The target is the bacterial quinol monooxygenase YgiN.

Target sequence: MIKVIAKSFPKEGKVENILELSKELVKETLKENGCIKYEMYQDIKDPNVLIMIEEWETIEDLNSHMASEHFKRIVPKIGEYREKDSEISVCKKLI

Starting minibinder: GEDFGELSSEEYFEIAENVFEEALEIYEEAEEKGDKELMEQMYQYLAAIYAAMMNLRGDPEEALEKIRAFAESQ

Predicted complex (target, then binder):
């Protein structure tokens, strides 16, 4: 099991643009084989911080995700609305 | 697409996809041999590739349109 935690930093006033694109990304990603969880959250204290939480069965499923039509189409578009690179942790479960 | 001297998102996807597949092959071979140290190194490398891909910027629609046009010509 792979856990991904991705903290994103939208440009001023662009949270809704990222959310709109993310709705389709989430919908299509949840159909993927090996996708256990794919959910977006907003930091309660700082509404300009968005957090994607992902769970995948295998590291190989991440390769399939990156190769998908929806990833290749949507992820770069989301990137145009970020102020800076997302902080991304790809984790294995310890406990 | 029209960024001479810089990689387009299309070119970046191709490079990252090839690099990821090569790294995955090394990881799988290490797993088969029980080489835990190499598995951990390659796992970290695969994770870094994924993180880089999540940080892509740009519109790959041009690349998808070319692929679709080719498929329709068959």
């Amino acid at each position: 099991m792979i856990k991904v935690i991705a903290k994103s930093f939208p440009k001023e006033g662009k949270v809704e643009n990222i959310l709109e694109l993310s709705k389709e990304l989430v919908k299509e990603t949840l159909k993927e084989n090996g996708c256990i969880k794919y959910e977006m959250y907003q930091d309660i204290k700082d509404p300009n911080v968005l957090i994607m939480i992902e769970e995948w069965e295998t590291i190989e499923d991440l390769n399939s995700h990156m190769a998908s039509e929806h990833f290749k189409r949507i992820v770069p578009k989301i990137g145009e609305y970020r102020e800076k690179d997302s902080e991304i942790s790809v984790c294995k479960k310890l406990i | 697409g029209e960024d001479f001297g810089e990689l387009s998102s299309e070119e970046y996807f191709e490079i990252a996809e090839n690099v990821f597949e090569e790294a995955l092959e090394i990881y799988e071979e290490a797993e088969e041999k029980g080489d835990k140290e190499l598995m951990e190194q390659m796992y970290q490398y695969l994770a870094a590739i994924y993180a880089a891909m999540m940080n892509l910027r740009g519109d790959p629609e041009e690349a998808l349109e070319k692929i679709r046009a080719f498929a329709e010509s068959q």

All structures and binding outcomes here are computed, not measured.

Problem. Is the A51S+M53A variant predicted to improve on the template (the best design so far)?

Solution. No, it is predicted to be on par, so the template stays. In the binder's second helix, Ser51 still rests on target Ile88, and Ala53 keeps methionine's contacts with target Met66 and Phe71. A long side chain at 53 seems dispensable here.

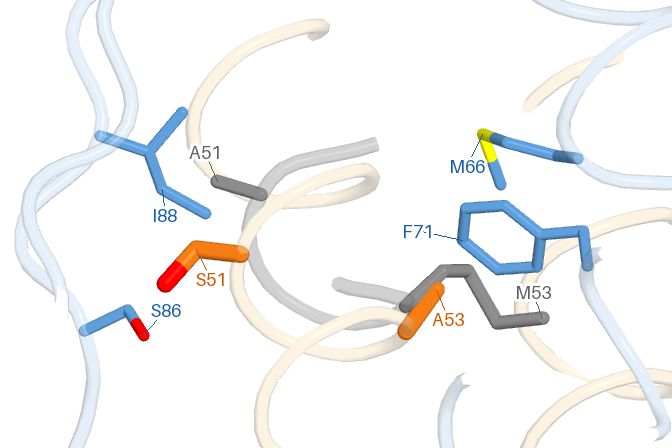
A51S+M53A by target Met66, Phe71 and Ile88, with old side chains gray, new ones orange and target residues blue. In every panel, a dashed line is a polar contact in that particular model; the text follows the consensus of the predictions, so the two can differ.

Problem. Does E28D+L64K weaken or strengthen the modelled grip?

Solution. Neither, so it is not kept. Shortening binder Glu28 removes a like-charge approach to target Glu60, and binder Lys66 gains a salt bridge to target Asp85, without evident benefit. Position 64, in the third helix, has no steady target contact either way.

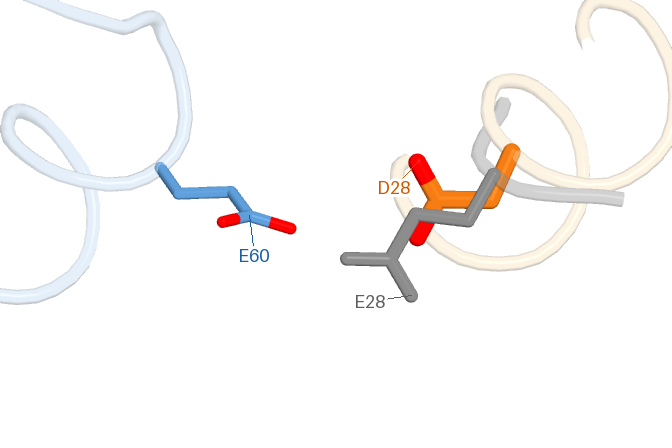
E28D by target Glu60.

Problem. What is the expected binding outcome of N55H+L64N?

Solution. Probably diminished binding, and the variant cannot be placed reliably on the target. Binder Asn55, ending the second helix, had hydrogen-bonded to target Arg82 and the Ser86 backbone. A bulkier ring may not fit there, though L64N could also hurt by disturbing the fold.

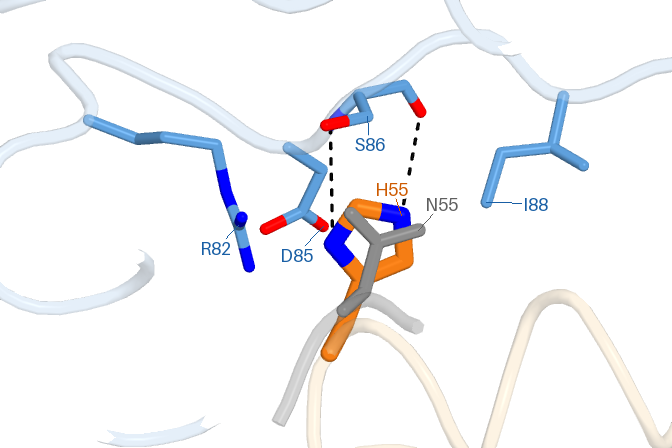
N55H by target Arg82, Asp85 and Ser86.

Problem. If we introduce L7Q+S9L+Y43F, should we expect the binder to improve?

Solution. Yes, improvement is expected, and this becomes the template. Phe43 keeps tyrosine's packing on target Ile2 and Ile59 and adds Cys91, while binder Phe20, Leu24 and Tyr27 settle against Ile59. Dropping the hydroxyl may suit this nonpolar patch, but the swaps at 7 and 9, without steady contacts, could contribute.

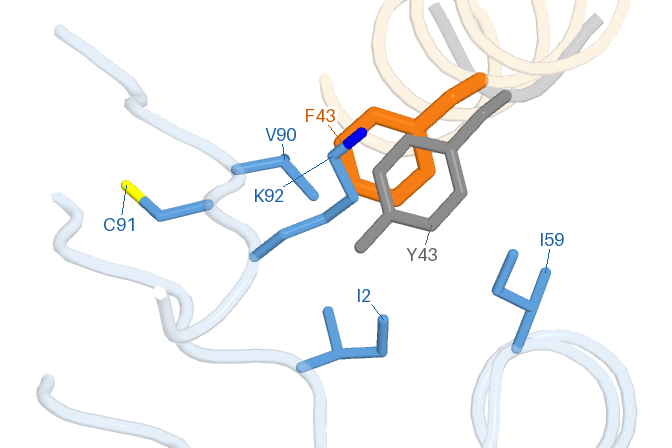
Y43F by target Ile2, Ile59 and Cys91.

Problem. Claim: E17K+E21S binds better than the template in the model. Agree or disagree?

Solution. Agree, it is predicted to bind better, and both swaps carry forward. In the first helix, Ser21 hydrogen-bonds to target Asn63, which glutamate only grazed. Position 17 remains peripheral. The new bond may help, as may shedding two negative charges near target Glu60's helix.

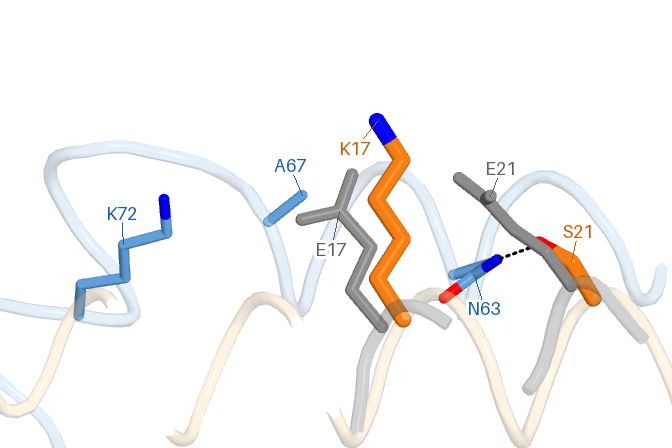
E17K+E21S by target Asn63, Ala67 and Lys72.

Problem. Is F20R+M54A a predicted improvement over the template?

Solution. Yes, and it becomes the template. Binder Arg20 gives up target Ile59 but still packs on Asn63 and Met66, and hydrogen-bonds to Asn63 in place of binder Ser21. Arginine offers both a nonpolar stem and a polar tip. Binder Ala54 only brushes target Phe71 and Ile88, where methionine packed, perhaps making room for binder Tyr50, which now reaches Phe71.

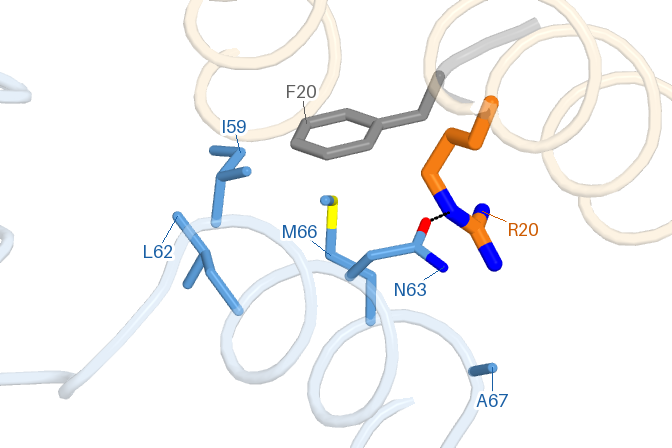
F20R by target Ile59, Asn63 and Met66.

Problem. Would M53A+L56G strengthen or weaken the predicted grip?

Solution. It weakens it greatly in the model. Binder Ala53 loses target Met66. In the loop after the second helix, Gly56 loses leucine's packing on target Pro76 and its backbone bond to Arg82, and binder Arg57 also loses hold of Arg82. Since M53A was tolerated earlier, a loop loosened by glycine is the likelier cause.

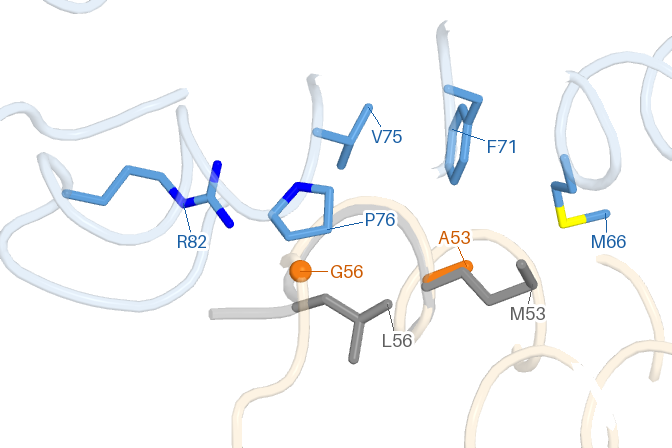
M53A+L56G by target Met66, Phe71, Pro76 and Arg82.

Problem. What binding outcome is expected from R20V+L46E?

Solution. Probably much diminished binding. Binder Val20 still touches target Asn63 but cannot hydrogen-bond through its side chain, and it loses Met66. Binder Glu46 puts a charge against target Ile59, where leucine offered a nonpolar match. Either could be costly.

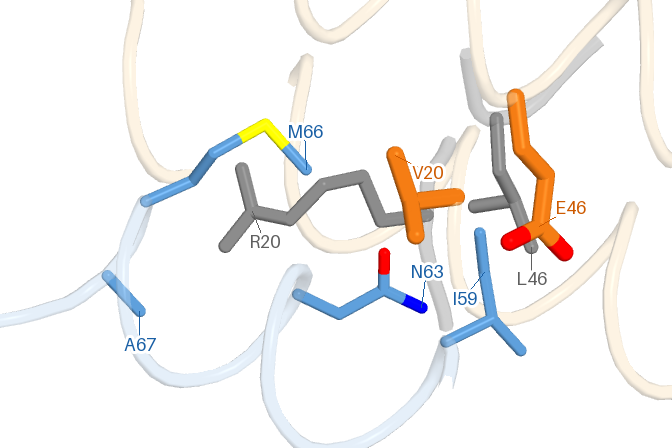
R20V+L46E by target Ile59, Asn63 and Met66.

Problem. Should we expect N55E to improve the binder?

Solution. No, expect a steep decline, with no dependable binding pose. This lone swap shows that binder Asn55 matters. Glutamate is longer, cannot donate a side-chain hydrogen bond to the target's Ser86 backbone, and brings negative charge near target Asp85. Together with the histidine result, this suggests the site needs a compact, neutral amide.

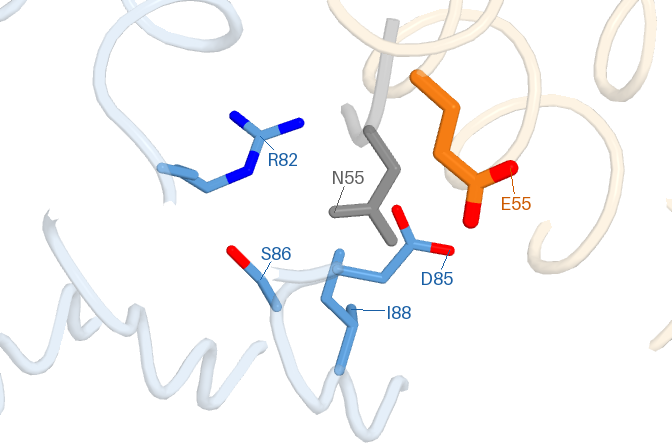
N55E laid onto the template's pose, by target Arg82, Asp85 and Ser86.

Problem. Claim: F43Y+Y50I is the better binder by prediction. Agree or disagree?

Solution. Disagree; it is predicted to bind worse. Binder Tyr50 packed on target Val4, Glu54, Leu62, His65, Met66 and Phe71, and hydrogen-bonded to Glu54. Isoleucine keeps only Leu62 and Met66, probably leaving the pocket underfilled. Binder Tyr43 retains target Ile2 and Ile59, though its hydroxyl may add to the cost.

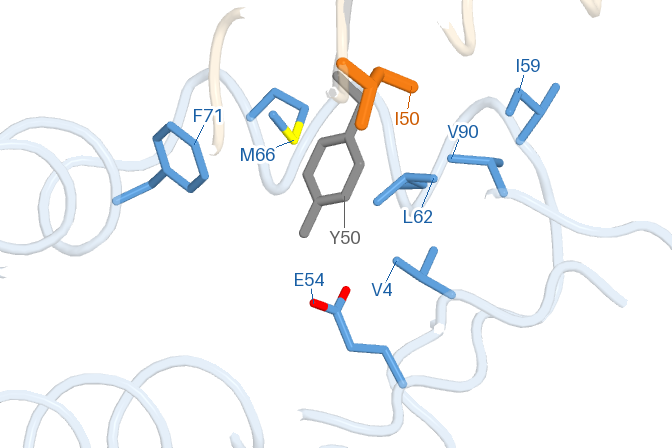
Y50I by target Val4, Glu54, Leu62, Met66 and Phe71.

Problem. Does F43M+L56R improve on the template's modelled binding?

Solution. No, it is a large predicted step backward. Binder Met43 still meets target Ile2 and Ile59, though without a rigid ring. Binder Arg56 keeps target Pro76 but loses the backbone bond to Arg82, and binder Arg57 lets go of Gly79 and Arg82. Extra positive charge may unsettle this loop.

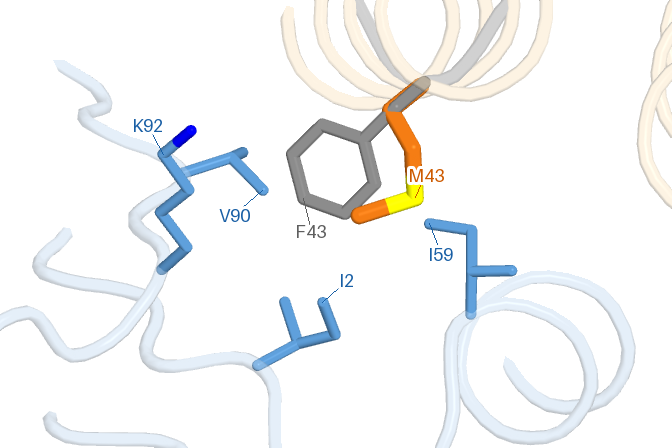
F43M by target Ile2, Ile59 and Val90.

Problem. Does F4P weaken or strengthen the computed grip?

Solution. It is predicted to strengthen it, and the variant becomes the template. Neither residue, at the start of the first helix, steadily touches the target, and binder Arg57 merely loses a contact with target Lys84. The contacts do not explain the gain; proline may favor the helix's first turn.

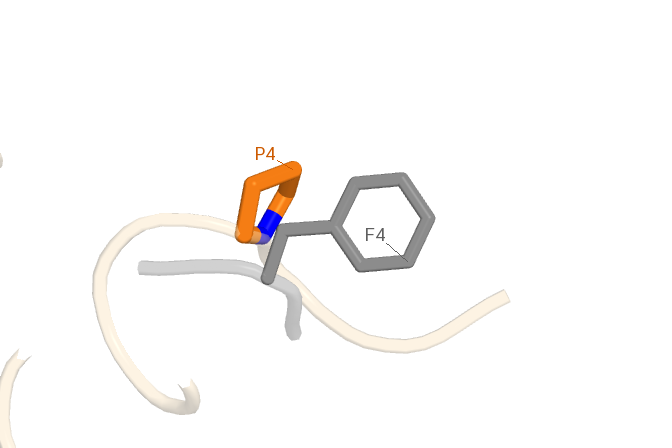
F4P, with no target residue close enough to draw.

Problem. What is the expected effect of R20F+L56I on binding?

Solution. Probably much weaker binding. Binder Phe20 regains target Ile59 but loses the hydrogen bond to Asn63, which binder Ser21 takes up. Binder Leu24 leaves target Asn63, and binder Tyr50 leaves Phe71. Ile56 packs on target Val75 and Pro76, which leucine only grazes in this template, so added packing does not guarantee a gain.

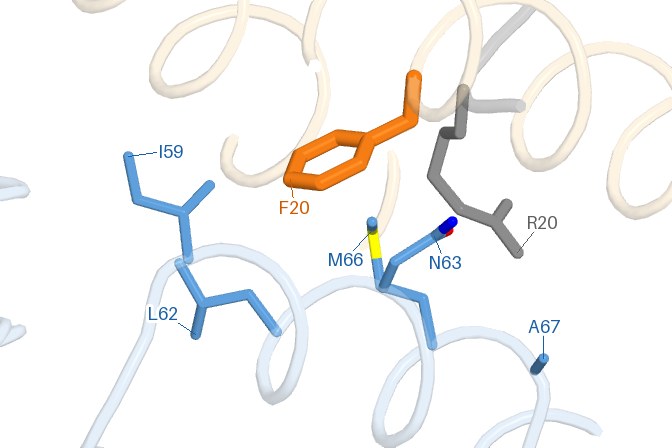
R20F by target Ile59, Asn63 and Met66.

Problem. If we introduce R20F+L56I+I67K, should we expect improvement?

Solution. No, expect a decline, though a milder one than without I67K. Binder Phe20 again lacks arginine's bond to target Asn63, and Ile56 rests on target Pro76. Binder Lys67, in the third helix, has no steady target contact. Binder Glu10 gains a salt bridge to target Lys72, so any cushioning looks indirect.

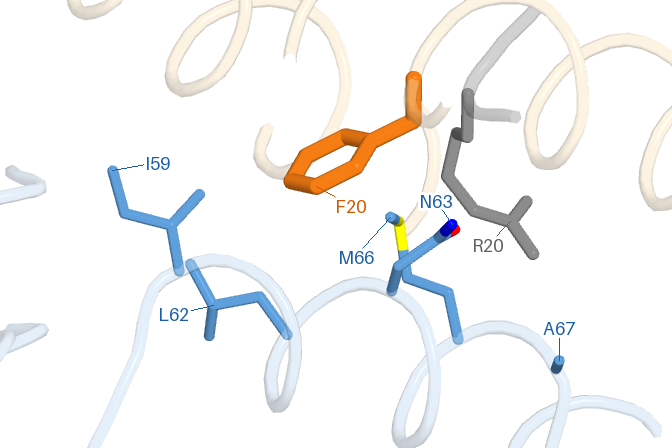
R20F by target Ile59, Asn63 and Met66.

Problem. Claim: R20F+R57K is predicted to outbind the template. Agree or disagree?

Solution. Disagree; it is predicted to bind far worse. Besides the Asn63 bond lost at position 20, binder Lys57 keeps only target Gly79, dropping arginine's salt bridge to Asp85 and hydrogen bond to the Arg82 backbone. Lysine has the same charge, but apparently cannot bridge partners as arginine's forked tip does.

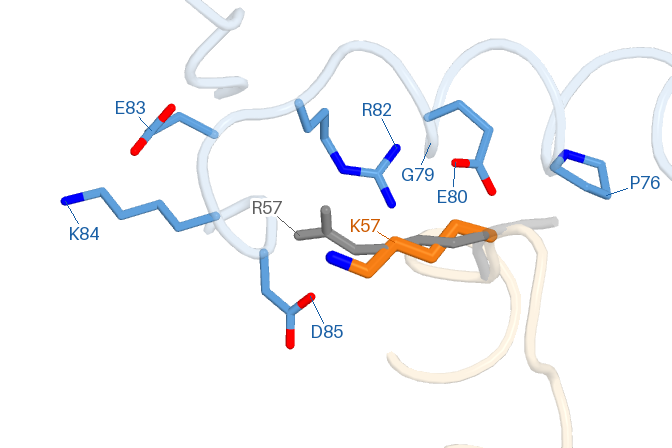
R57K by target Gly79, Arg82 and Asp85.

Problem. Is G5E+R20F+E25K a predicted improvement on the template?

Solution. No, it is a large step backward. Binder positions 5 and 25, in the first helix, have no steady target contact before or after. Phe20 again trades the bond to target Asn63 for packing on Ile59, and binder Glu40 loses its salt bridge to target Lys92. Suspicion falls on the recurring R20F.

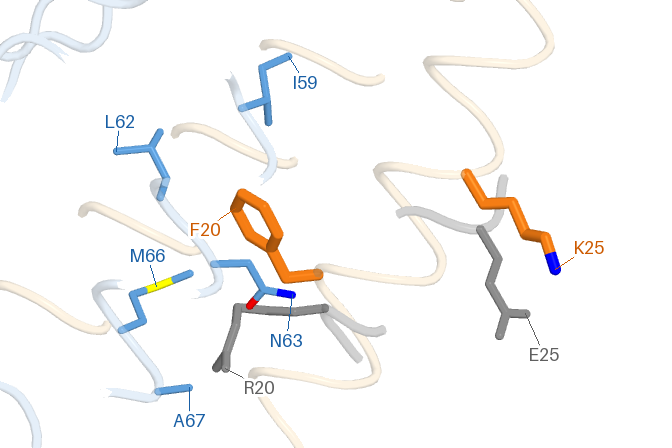
R20F+E25K by target Ile59, Asn63 and Met66.

Problem. Does R20F+D35N strengthen or weaken the modelled grip?

Solution. It weakens it sharply in the model. Binder position 35, in a loop, has no steady target contact with either residue. Phe20 forfeits the bond to target Asn63, and binder Leu24, Glu40 and Tyr50 lose contacts. R20F never comes alone, but declines beside such varied partners suggest that arginine suits this position better.

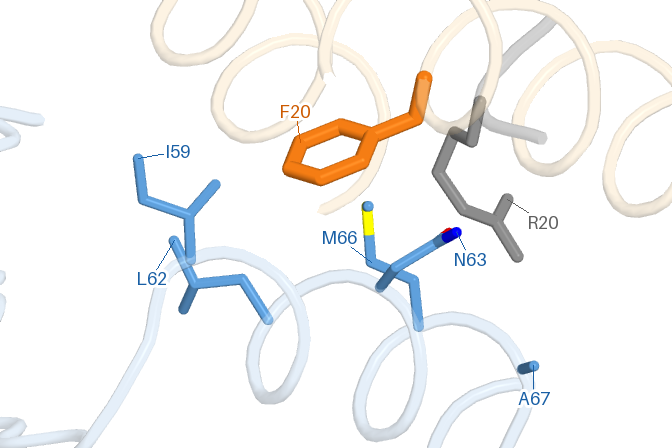
R20F by target Ile59, Asn63 and Met66.

The best design carries F4P+L7Q+S9L+E17K+F20R+E21S+Y43F+M54A and is predicted to bind far better than the start, with a confidently modelled interface.

Final sequence: GEDPGEQSLEEYFEIAKNVRSEALEIYEEAEEKGDKELMEQMFQYLAAIYAAMANLRGDPEEALEKIRAFAESQ

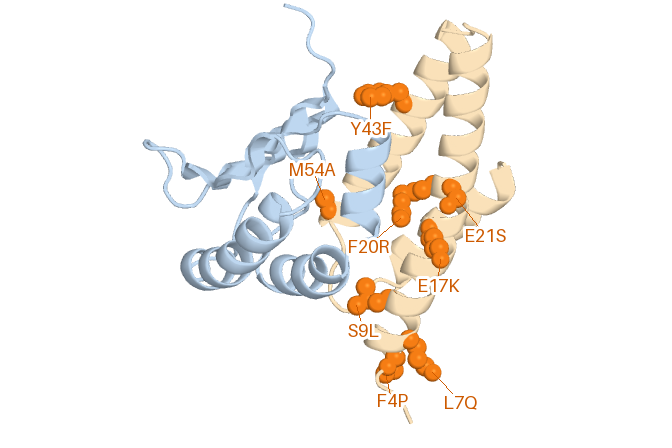
The final complex, with the target pale blue, the binder pale orange and side chains that differ from the start as orange spheres.

The predictions favor a nonpolar center flanked by well-fitted polar contacts. Binder Tyr50 fills the pocket around target Leu62, Met66 and Phe71, with its hydroxyl on Glu54, while binder Phe43 and Leu46 cover target Ile59. On one flank, binder Arg20 packs on and hydrogen-bonds to target Asn63. On the other, binder Asn55 and Arg57 hold the target's loop from Arg82 to Ser86, with Leu56 best left between them. Alanine is accommodated at 54, and proline helps at 4.

The predictions most clearly disfavor glutamate at 55. From combined swaps, they also argue against histidine at 55, phenylalanine or valine at 20, negative charge at 46, isoleucine at 50, lysine at 57, and glycine, arginine or isoleucine at 56.